# Editing a nanobody against a Pseudovibrio Nlp-family regulator

The target is an Nlp-family transcriptional regulator from Pseudovibrio, possibly just one domain of the protein, and the binder is a 113-residue nanobody. Every structure and binding outcome here is a prediction from modeled complexes, and nothing is measured.

Target sequence: MTHTREDDMDSAEILFLLRKAGRSYAFVDRTYTLPKGTAVNTARQPHPRGEQALAKVLGLSPLNIWPSRYDASTGERLSPQPLENYRTQRILAQRQNVTPDLTCEAAA

Starting nanobody: QVQLVESGGGLVQPGRSLRLSCAASGYDFDILYMAWYRQAPGKQRELVASILITGRIRYADSVKGRFTISRDNGKNTVYLQMNSLKPEDTAVYYCNVGYGEYWGQGTQVTVSS

Folding the sequences together gives this model.
């Protein structure tokens, strides 16, 4: 079973869950000795250490958070990651209106 | 002091139903993740179903369409409705609160003629 990035939690949903657990993105960075901003960036694009750290703090598996980054049948992290998972809003290419590909996904 | 109280297991004939319950107490924060796992003799413990506080649900492929997980956040209780039971569902079923954090003692479910 293969999932797309549309199935992943976004940074706002992850933040909501962190706050329900009494935590923050900064707490994750400090607790797992990650560079500042790593947990927030992990919500936006693949980062193996950040994925493990966020999952641990939330009490979830990384597959629960980012189905598109893991093989649903084995639970193993995909390697290499699909390039789509690295796509971010292009700020420098485009002082223009750049819509993330995921903005076309159905709202839950 | 986290305590998990499981109930609802037993011996049933194929095609029948059971409903498992697990109530959690003593957890310091909102419980984000609740799940049921099972372990048959000689096999590894496997996820049966999980449910997040937001309502996101996952099922093992082998139980989709037959089992239903739900939770009552006011009671910190997770349920597993098991319909159309098969002999292959025979296992000890474990309640899990917090992914991998706390485990119930397990309740036996036996599906046999």
């Amino acid at each position: 079973m293969t999932h797309t990035r549309e199935d992943d939690m976004d940074s706002a949903e992850i933040l909501f869950l962190l706050r329900k657990a009494g935590r923050s993105y900064a707490f994750v960075d400090r607790t797992y000795t990650l560079p500042k901003g790593t947990a927030v960036n992990t919500a936006r694009q693949p980062h193996p250490r950040g994925e493990q750290a966020l999952a641990k703090v939330l009490g979830l598996s990384p597959l629960n958070i980012w189905p598109s980054r893991y093989d649903a049948s084995t639970g193993e992290r995909l390697s290499p990651q699909p390039l789509e998972n690295y796509r971010t809003q292009r700020i420098l290419a485009q002082r223009q209106n750049v819509t993330p590909d995921l903005t076309c996904e159905a709202a839950a | 002091q986290v305590q998990l109280v499981e109930s609802g297991g037993g011996l049933v004939q194929p095609g029948r139903s059971l409903r498992l319950s697990c109530a959690a107490s003593g957890y310091d924060f909102d419980i984000l993740y609740m799940a049921w796992y099972r372990q048959a003799p000689g096999k590894q413990r496997e996820l049966v179903a999980s449910i997040l506080i937001t309502g996101r649900i996952r099922y093992a492929d082998s139980v989709k369409g037959r089992f239903t997980i739900s939770r009552d956040n006011g009671k910190n209780t997770v349920y597993l409705q098991m319909n159309s039971l098969k002999p292959e569902d025979t296992a000890v079923y474990y309640c899990n609160v917090g992914y991998g954090e706390y485990w119930g003692q397990g309740t036996q479910v036996t599906v046999s003629s």

Numbering runs sequentially along each chain, with no antibody scheme. The starting design meets a partly helical, partly looped surface with all three CDR loops. In CDR1, Phe29 rests on target Ala21, Asp30 forms a salt bridge with target Lys20, Leu32 touches target Leu17 and Leu58, and Tyr33 lies against target Leu60 and Asn64.

In CDR2, Thr54 sits on target Phe16 and Leu17, and Arg58 meets target Leu63. Arg56 pairs with target Glu13, touches target Met9 and hydrogen-bonds to the backbone of target Asp7. In CDR3, Tyr99 covers target Leu60 and Ser61 and makes a backbone-to-backbone hydrogen bond with target Gly59.

Each variant is compared with its parent, the best design up to that point.

## 1. Leu32→Ile

When Leu32→Ile is modeled, the complex is greatly stabilized. This CDR1 residue keeps its contacts with target Leu17 and Leu58 and now reaches target Leu60 too. Isoleucine branches closer to the backbone, and that shape likely fits the leucine cluster better. Although binder Arg56 loses its hydrogen bond to target Asp7, the variant becomes the parent.

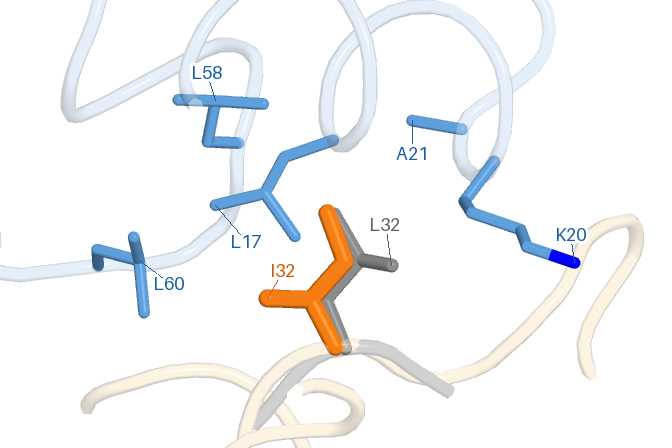
Leu32→Ile near target Leu17, Leu58 and Leu60, with the old side chain gray, the new one orange and target residues blue. Here and below, any dashes link polar atoms that lie close in one sampled model; the text counts only contacts that most of the models share.

## 2. Arg56→Lys

Honestly, Arg56→Lys looks like a big step backward in the prediction. The parent's CDR2 arginine touches target Met9 and forms a salt bridge with target Glu13, whereas the lysine variant cannot be placed reliably. The charge is unchanged, so arginine's reach and broad hydrogen-bonding group may be what matters. Arg56 stays.

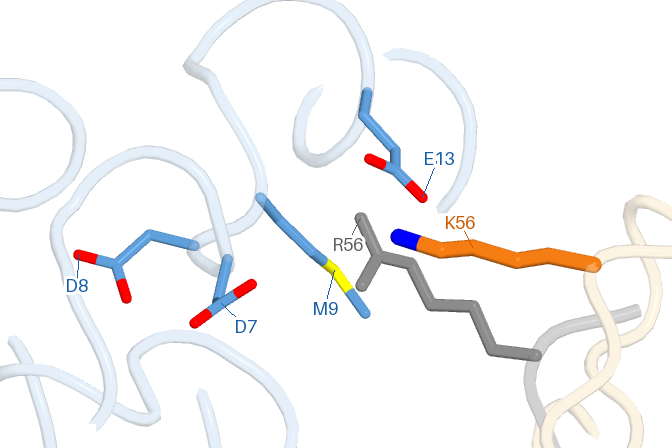
Arg56→Lys beside target Asp7, Asp8, Met9 and Glu13.

## 3. Thr54→Ile

Taken alone, Thr54→Ile may well bind about as tightly as the parent, according to the model. Isoleucine keeps this CDR2 position on target Phe16 and Leu17 and adds contact with target Glu13, while binder Arg56 regains its bond to the target Asp7 backbone. The additions bring no clear benefit, so threonine is retained.

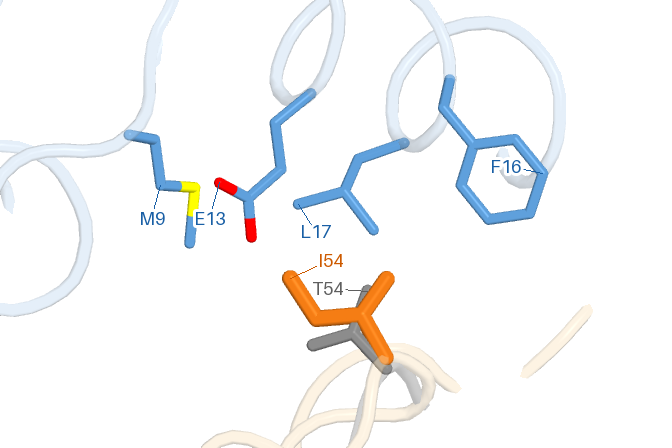
Thr54→Ile among target Met9, Glu13, Phe16 and Leu17.

## 4. Arg58→Lys

The Arg58→Lys variant probably binds much less strongly, going by the prediction. The parent's CDR2 arginine only grazes target Leu63 and Asn64, yet with lysine the model finds no dependable binding arrangement. Such faint contacts do not explain so large a drop. The edit is discarded.

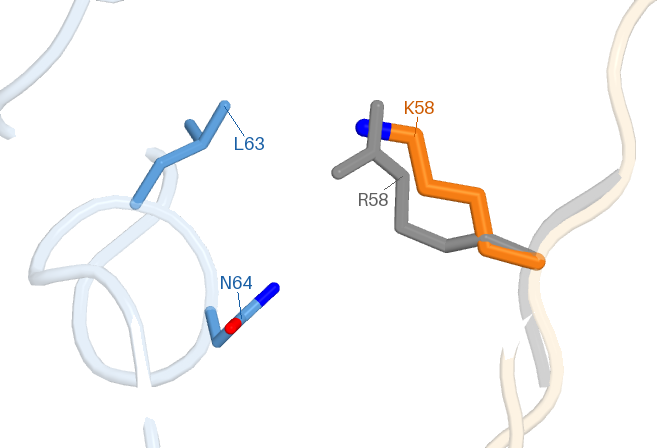
Arg58→Lys, laid onto the parent's pose, near target Leu63 and Asn64.

## 5. Tyr33→Arg

With Tyr33→Arg applied, predicted binding is sharply reduced. The CDR1 tyrosine lies against target Leu60, and without it the nanobody's placement becomes uncertain. A flexible, charged side chain is presumably a poor substitute for an aromatic ring on this nonpolar surface. The parent is unchanged.

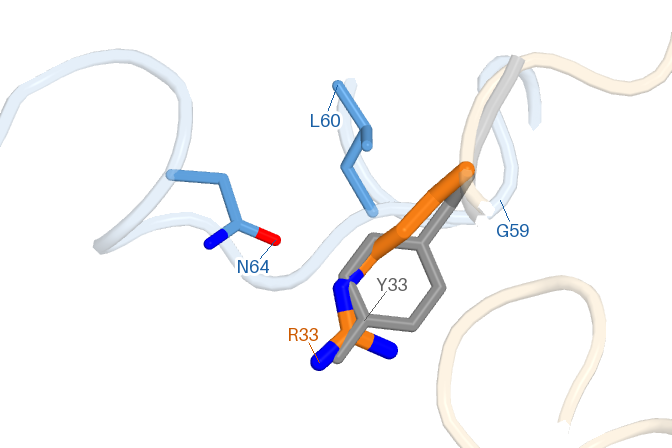
Tyr33→Arg, overlaid on the parent's pose, with target Gly59, Leu60 and Asn64.

## 6. Phe29→Tyr/Gly98→Leu

When Phe29→Tyr/Gly98→Leu is modeled, the complex is stabilized. Tyr29 sits on target Ala21 and Gly22 just as phenylalanine does. In CDR3, Leu98 presses against target Gly59, which the glycine hardly reaches, and binder Glu101 gains a salt bridge with target Lys56. The new contacts are in CDR3, but this variant cannot separate the two edits. Both are carried forward.

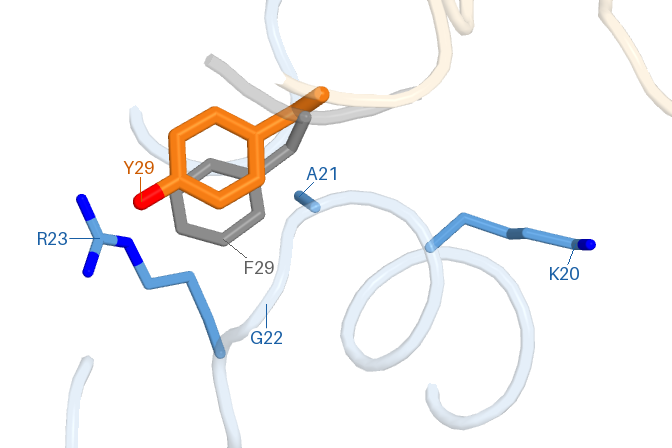
Phe29→Tyr next to target Lys20, Ala21, Gly22 and Arg23.

## 7. Ile32→Phe/Tyr99→Trp

The Ile32→Phe/Tyr99→Trp mutant looks like a major setback in the model. In the parent, Ile32 fits among target Leu17, Leu58 and Leu60, while Tyr99 bonds to the target Gly59 backbone and covers target Leu60 and Ser61. The variant has no trustworthy placement. Larger side chains may crowd this area, though either edit could be responsible. Neither is kept.

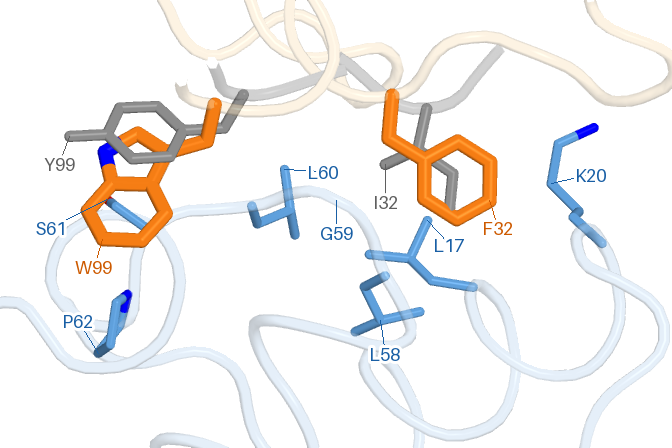
Ile32→Phe/Tyr99→Trp with target Leu17, Lys20 and the stretch from Leu58 to Pro62.

## 8. Ile32→Lys/Tyr99→Trp

As a pair, Ile32→Lys/Tyr99→Trp may well bind far less tightly than the parent, the prediction suggests. Again no reliable complex emerges. Lysine would put a charge among the target leucines that Ile32 contacts, which is usually costly. However, Trp99 is shared with variant 7 and could account for both results. Ile32 and Tyr99 remain.

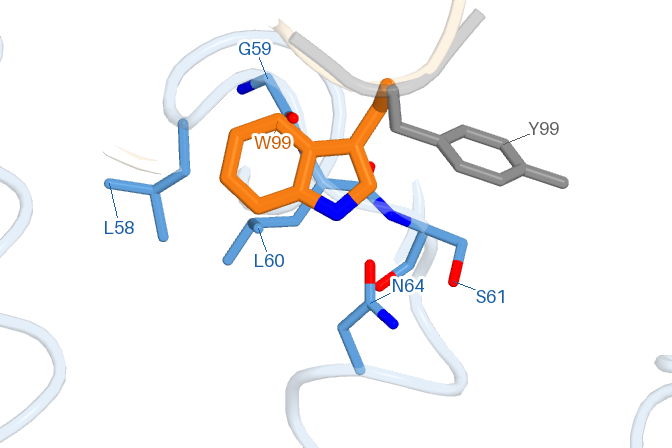
Tyr99→Trp, laid onto the parent's pose, beside target Leu58, Gly59, Leu60, Ser61 and Asn64.

## 9. Leu52→Ile

The Leu52→Ile variant is predicted to bind much more strongly. Leucine at this CDR2 position touches only target Leu60, while isoleucine spans target Met9 and Leu60. Nearby, binder Thr54 gains a hydrogen bond to target Glu13. The changed branching seems to connect these nonpolar side chains and seat the loop better. This is the new parent.

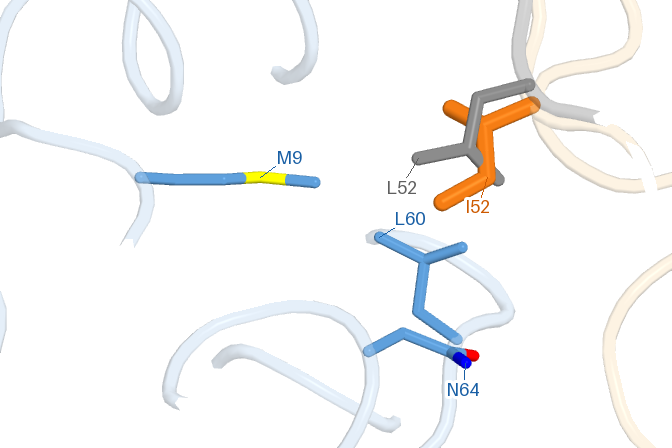
Leu52→Ile near target Met9, Leu60 and Asn64.

## 10. Tyr29→Ile/Asp30→Lys

With Tyr29→Ile/Asp30→Lys applied, the model points to reduced binding. Ile29 makes no lasting target contact, where the tyrosine ring covers target Ala21 and Gly22. Lys30 merely brushes target Lys20, giving up the aspartate's salt bridge, close packing and backbone hydrogen bond. Both the missing ring and the meeting of like charges could contribute. The pair is dropped.

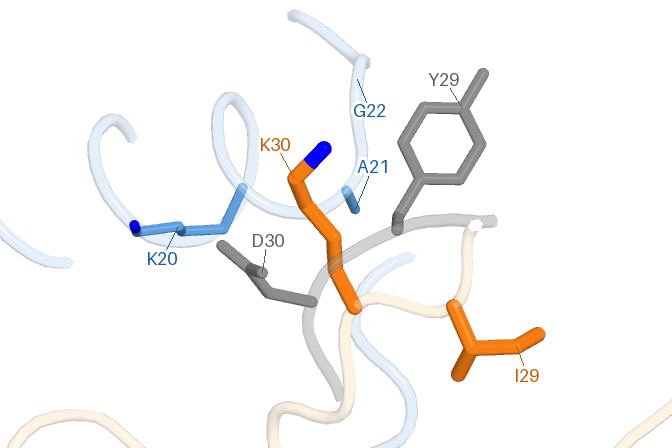
Tyr29→Ile/Asp30→Lys facing target Lys20, Ala21 and Gly22.

## 11. Tyr33→Asp/Arg56→Lys

When Tyr33→Asp/Arg56→Lys is modeled, the complex is severely destabilized. The variant has no convincing pose. It removes both the ring on target Leu60 and the arginine that engages target Asp7, Met9 and Glu13. Lys56 alone is very damaging in variant 2, so little can be learned here about Asp33. The parent stands.

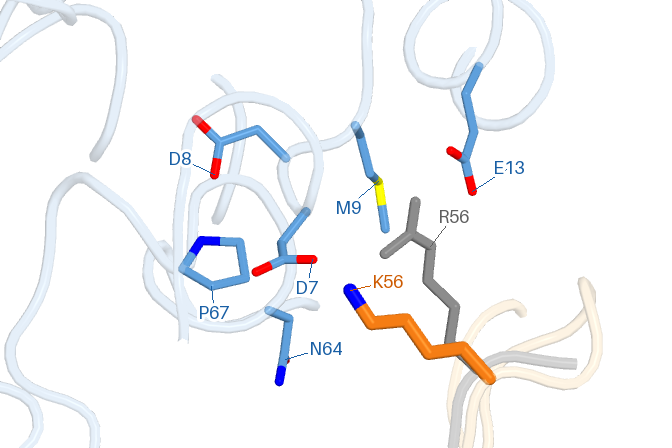
Arg56→Lys, overlaid on the parent's pose, with target Asp7, Asp8, Met9 and Glu13.

## 12. Ile31→Pro/Thr54→Ile

The Ile31→Pro/Thr54→Ile mutant looks like a step backward in predicted binding. Binder position 31 has no stable target contact in either form. Ile54 keeps target Phe16 and Leu17 and adds packing against target Met9 and Glu13, but cannot make threonine's hydrogen bond to that glutamate. In CDR1, Tyr29 slips off target Gly22, and Asp30 loses its packing and backbone bond with target Lys20.

Proline may distort CDR1. Still, Ile54 could also cost more than in variant 3, whose parent lacks the threonine hydrogen bond. Neither edit is adopted.

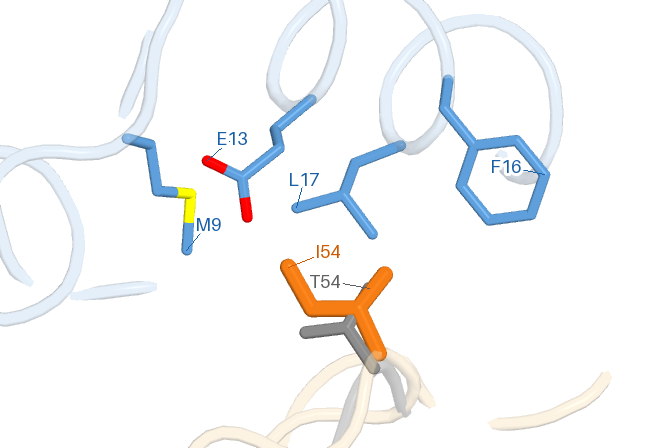
Thr54→Ile against target Met9, Glu13, Phe16 and Leu17.

## 13. Tyr29→Phe

Taken alone, Tyr29→Phe is expected to bind about as tightly as the parent. Either ring covers target Ala21 and Gly22, so the hydroxyl appears dispensable. This also suggests that Leu98 supplies the gain in variant 6, although the surrounding design has since changed. Tyr29 stays.

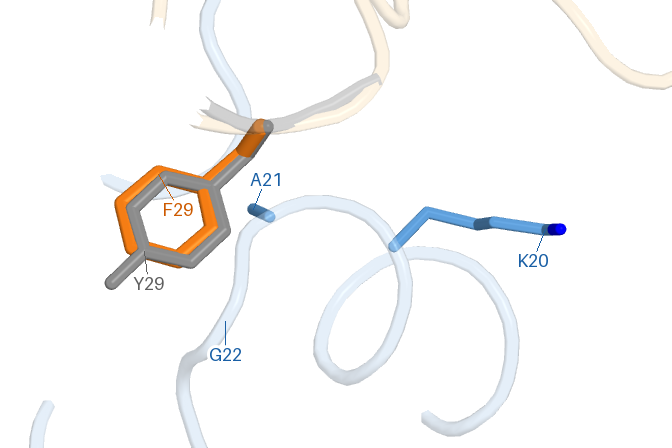
Tyr29→Phe beside target Lys20, Ala21 and Gly22.

## 14. Ile53→Leu/Arg58→Tyr

The Ile53→Leu/Arg58→Tyr variant probably binds more strongly, by the model's estimate. In CDR2, Ile53 only skims target Leu17, whereas Leu53 settles against target Leu17 and Lys20. Tyr58 makes no consistent contact, replacing an arginine that brushes target Leu63, Asn64 and Ala72. The packing of Leu53 is a plausible cause, but neither edit is tested alone. Both enter the parent.

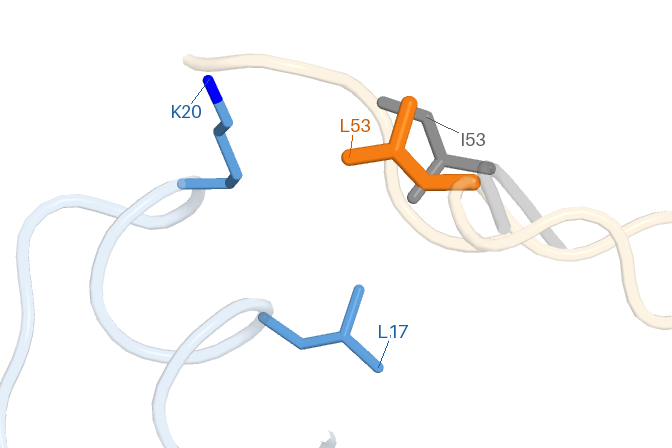
Ile53→Leu alongside target Leu17 and Lys20.

## 15. Ile52→Leu/Leu98→Arg

With Ile52→Leu/Leu98→Arg applied, computed binding is reduced. Leu52 keeps target Leu60 but lets go of target Met9 and Asn64, and binder Thr54 stops packing against target Glu13. Arg98 stays on target Gly59 and adds hydrogen bonds to the backbone of target Lys56 and Val57. Undoing variant 9 could explain the decline, which leaves arginine's own effect unresolved. The parent is retained.

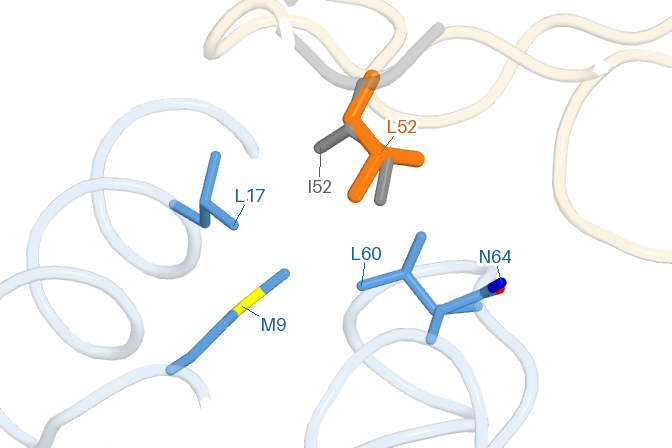
Ile52→Leu among target Met9, Leu17, Leu60 and Asn64.

## 16. Tyr33→Glu

When Tyr33→Glu is modeled, the complex is strongly destabilized. Glutamate still touches target Leu60 but misses the tyrosine's contact with target Asn64. Binder Ile52 trades target Asn64 for Leu17, and binder Glu101 loses its salt bridge with target Lys56. Since both positive and negative replacements fare badly, position 33 appears to need its uncharged ring. Tyr33 is kept.

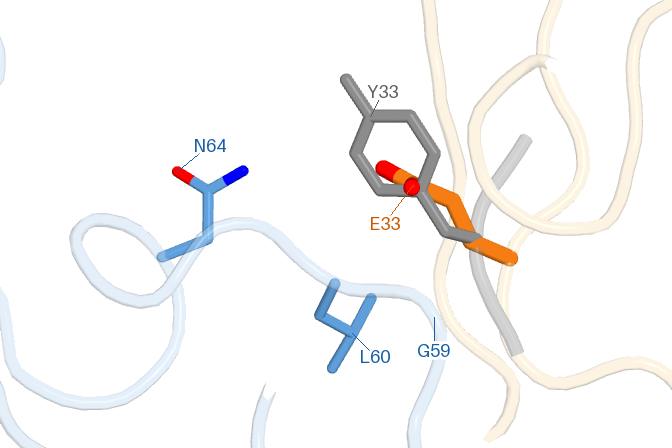
Tyr33→Glu near target Gly59, Leu60 and Asn64.

## The resulting design

The best design is variant 14, which carries Phe29→Tyr/Leu32→Ile/Leu52→Ile/Ile53→Leu/Arg58→Tyr/Gly98→Leu. It is predicted to bind far better than the start, with a confidently modeled interface.

Final sequence: QVQLVESGGGLVQPGRSLRLSCAASGYDYDIIYMAWYRQAPGKQRELVASIILTGRIYYADSVKGRFTISRDNGKNTVYLQMNSLKPEDTAVYYCNVLYGEYWGQGTQVTVSS

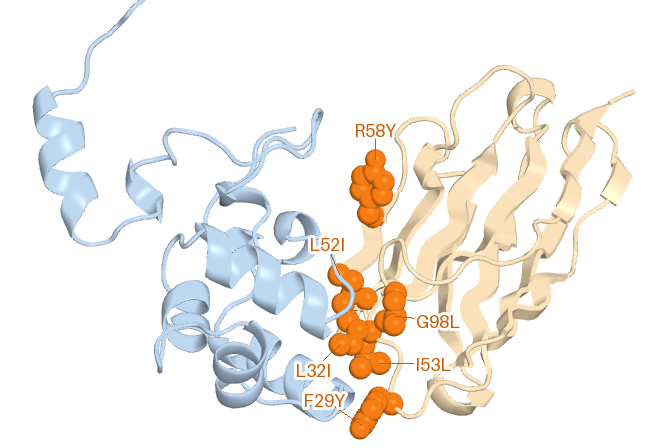
The whole final complex, with the target pale blue, the binder pale orange and side chains that differ from the start as orange spheres.

## What this target wants

The predictions favor closely fitted aliphatic side chains on the nonpolar surface formed by target Met9, Leu17, Leu58 and Leu60. Isoleucine at binder positions 32 and 52 gives the clearest gains. Leu53 on target Leu17 and Lys20, and Leu98 on target Gly59, are also favored, though each arrives with another edit.

Around that center, the models favor rings on the binder: Tyr33 on target Leu60 and Asn64, Tyr99 along target Gly59 to Ser61, and either tyrosine or phenylalanine at position 29 over target Ala21 and Gly22. The preferred polar pairings are binder Arg56 and Thr54 with target Glu13, binder Asp30 with target Lys20, and binder Glu101 with target Lys56. Of these, only Arg56 is shown to matter by a single edit.

The predictions argue against a charge at binder position 33 and against lysine at 56 or 58, even though 58 needs no steady target contact. Phe32, Lys32, Trp99, Ile29, Lys30 and Pro31 in the binder also warrant caution, but each appears only in combination. Extra contacts alone do not guarantee better predicted binding, and side-chain shape seems to count for more than size.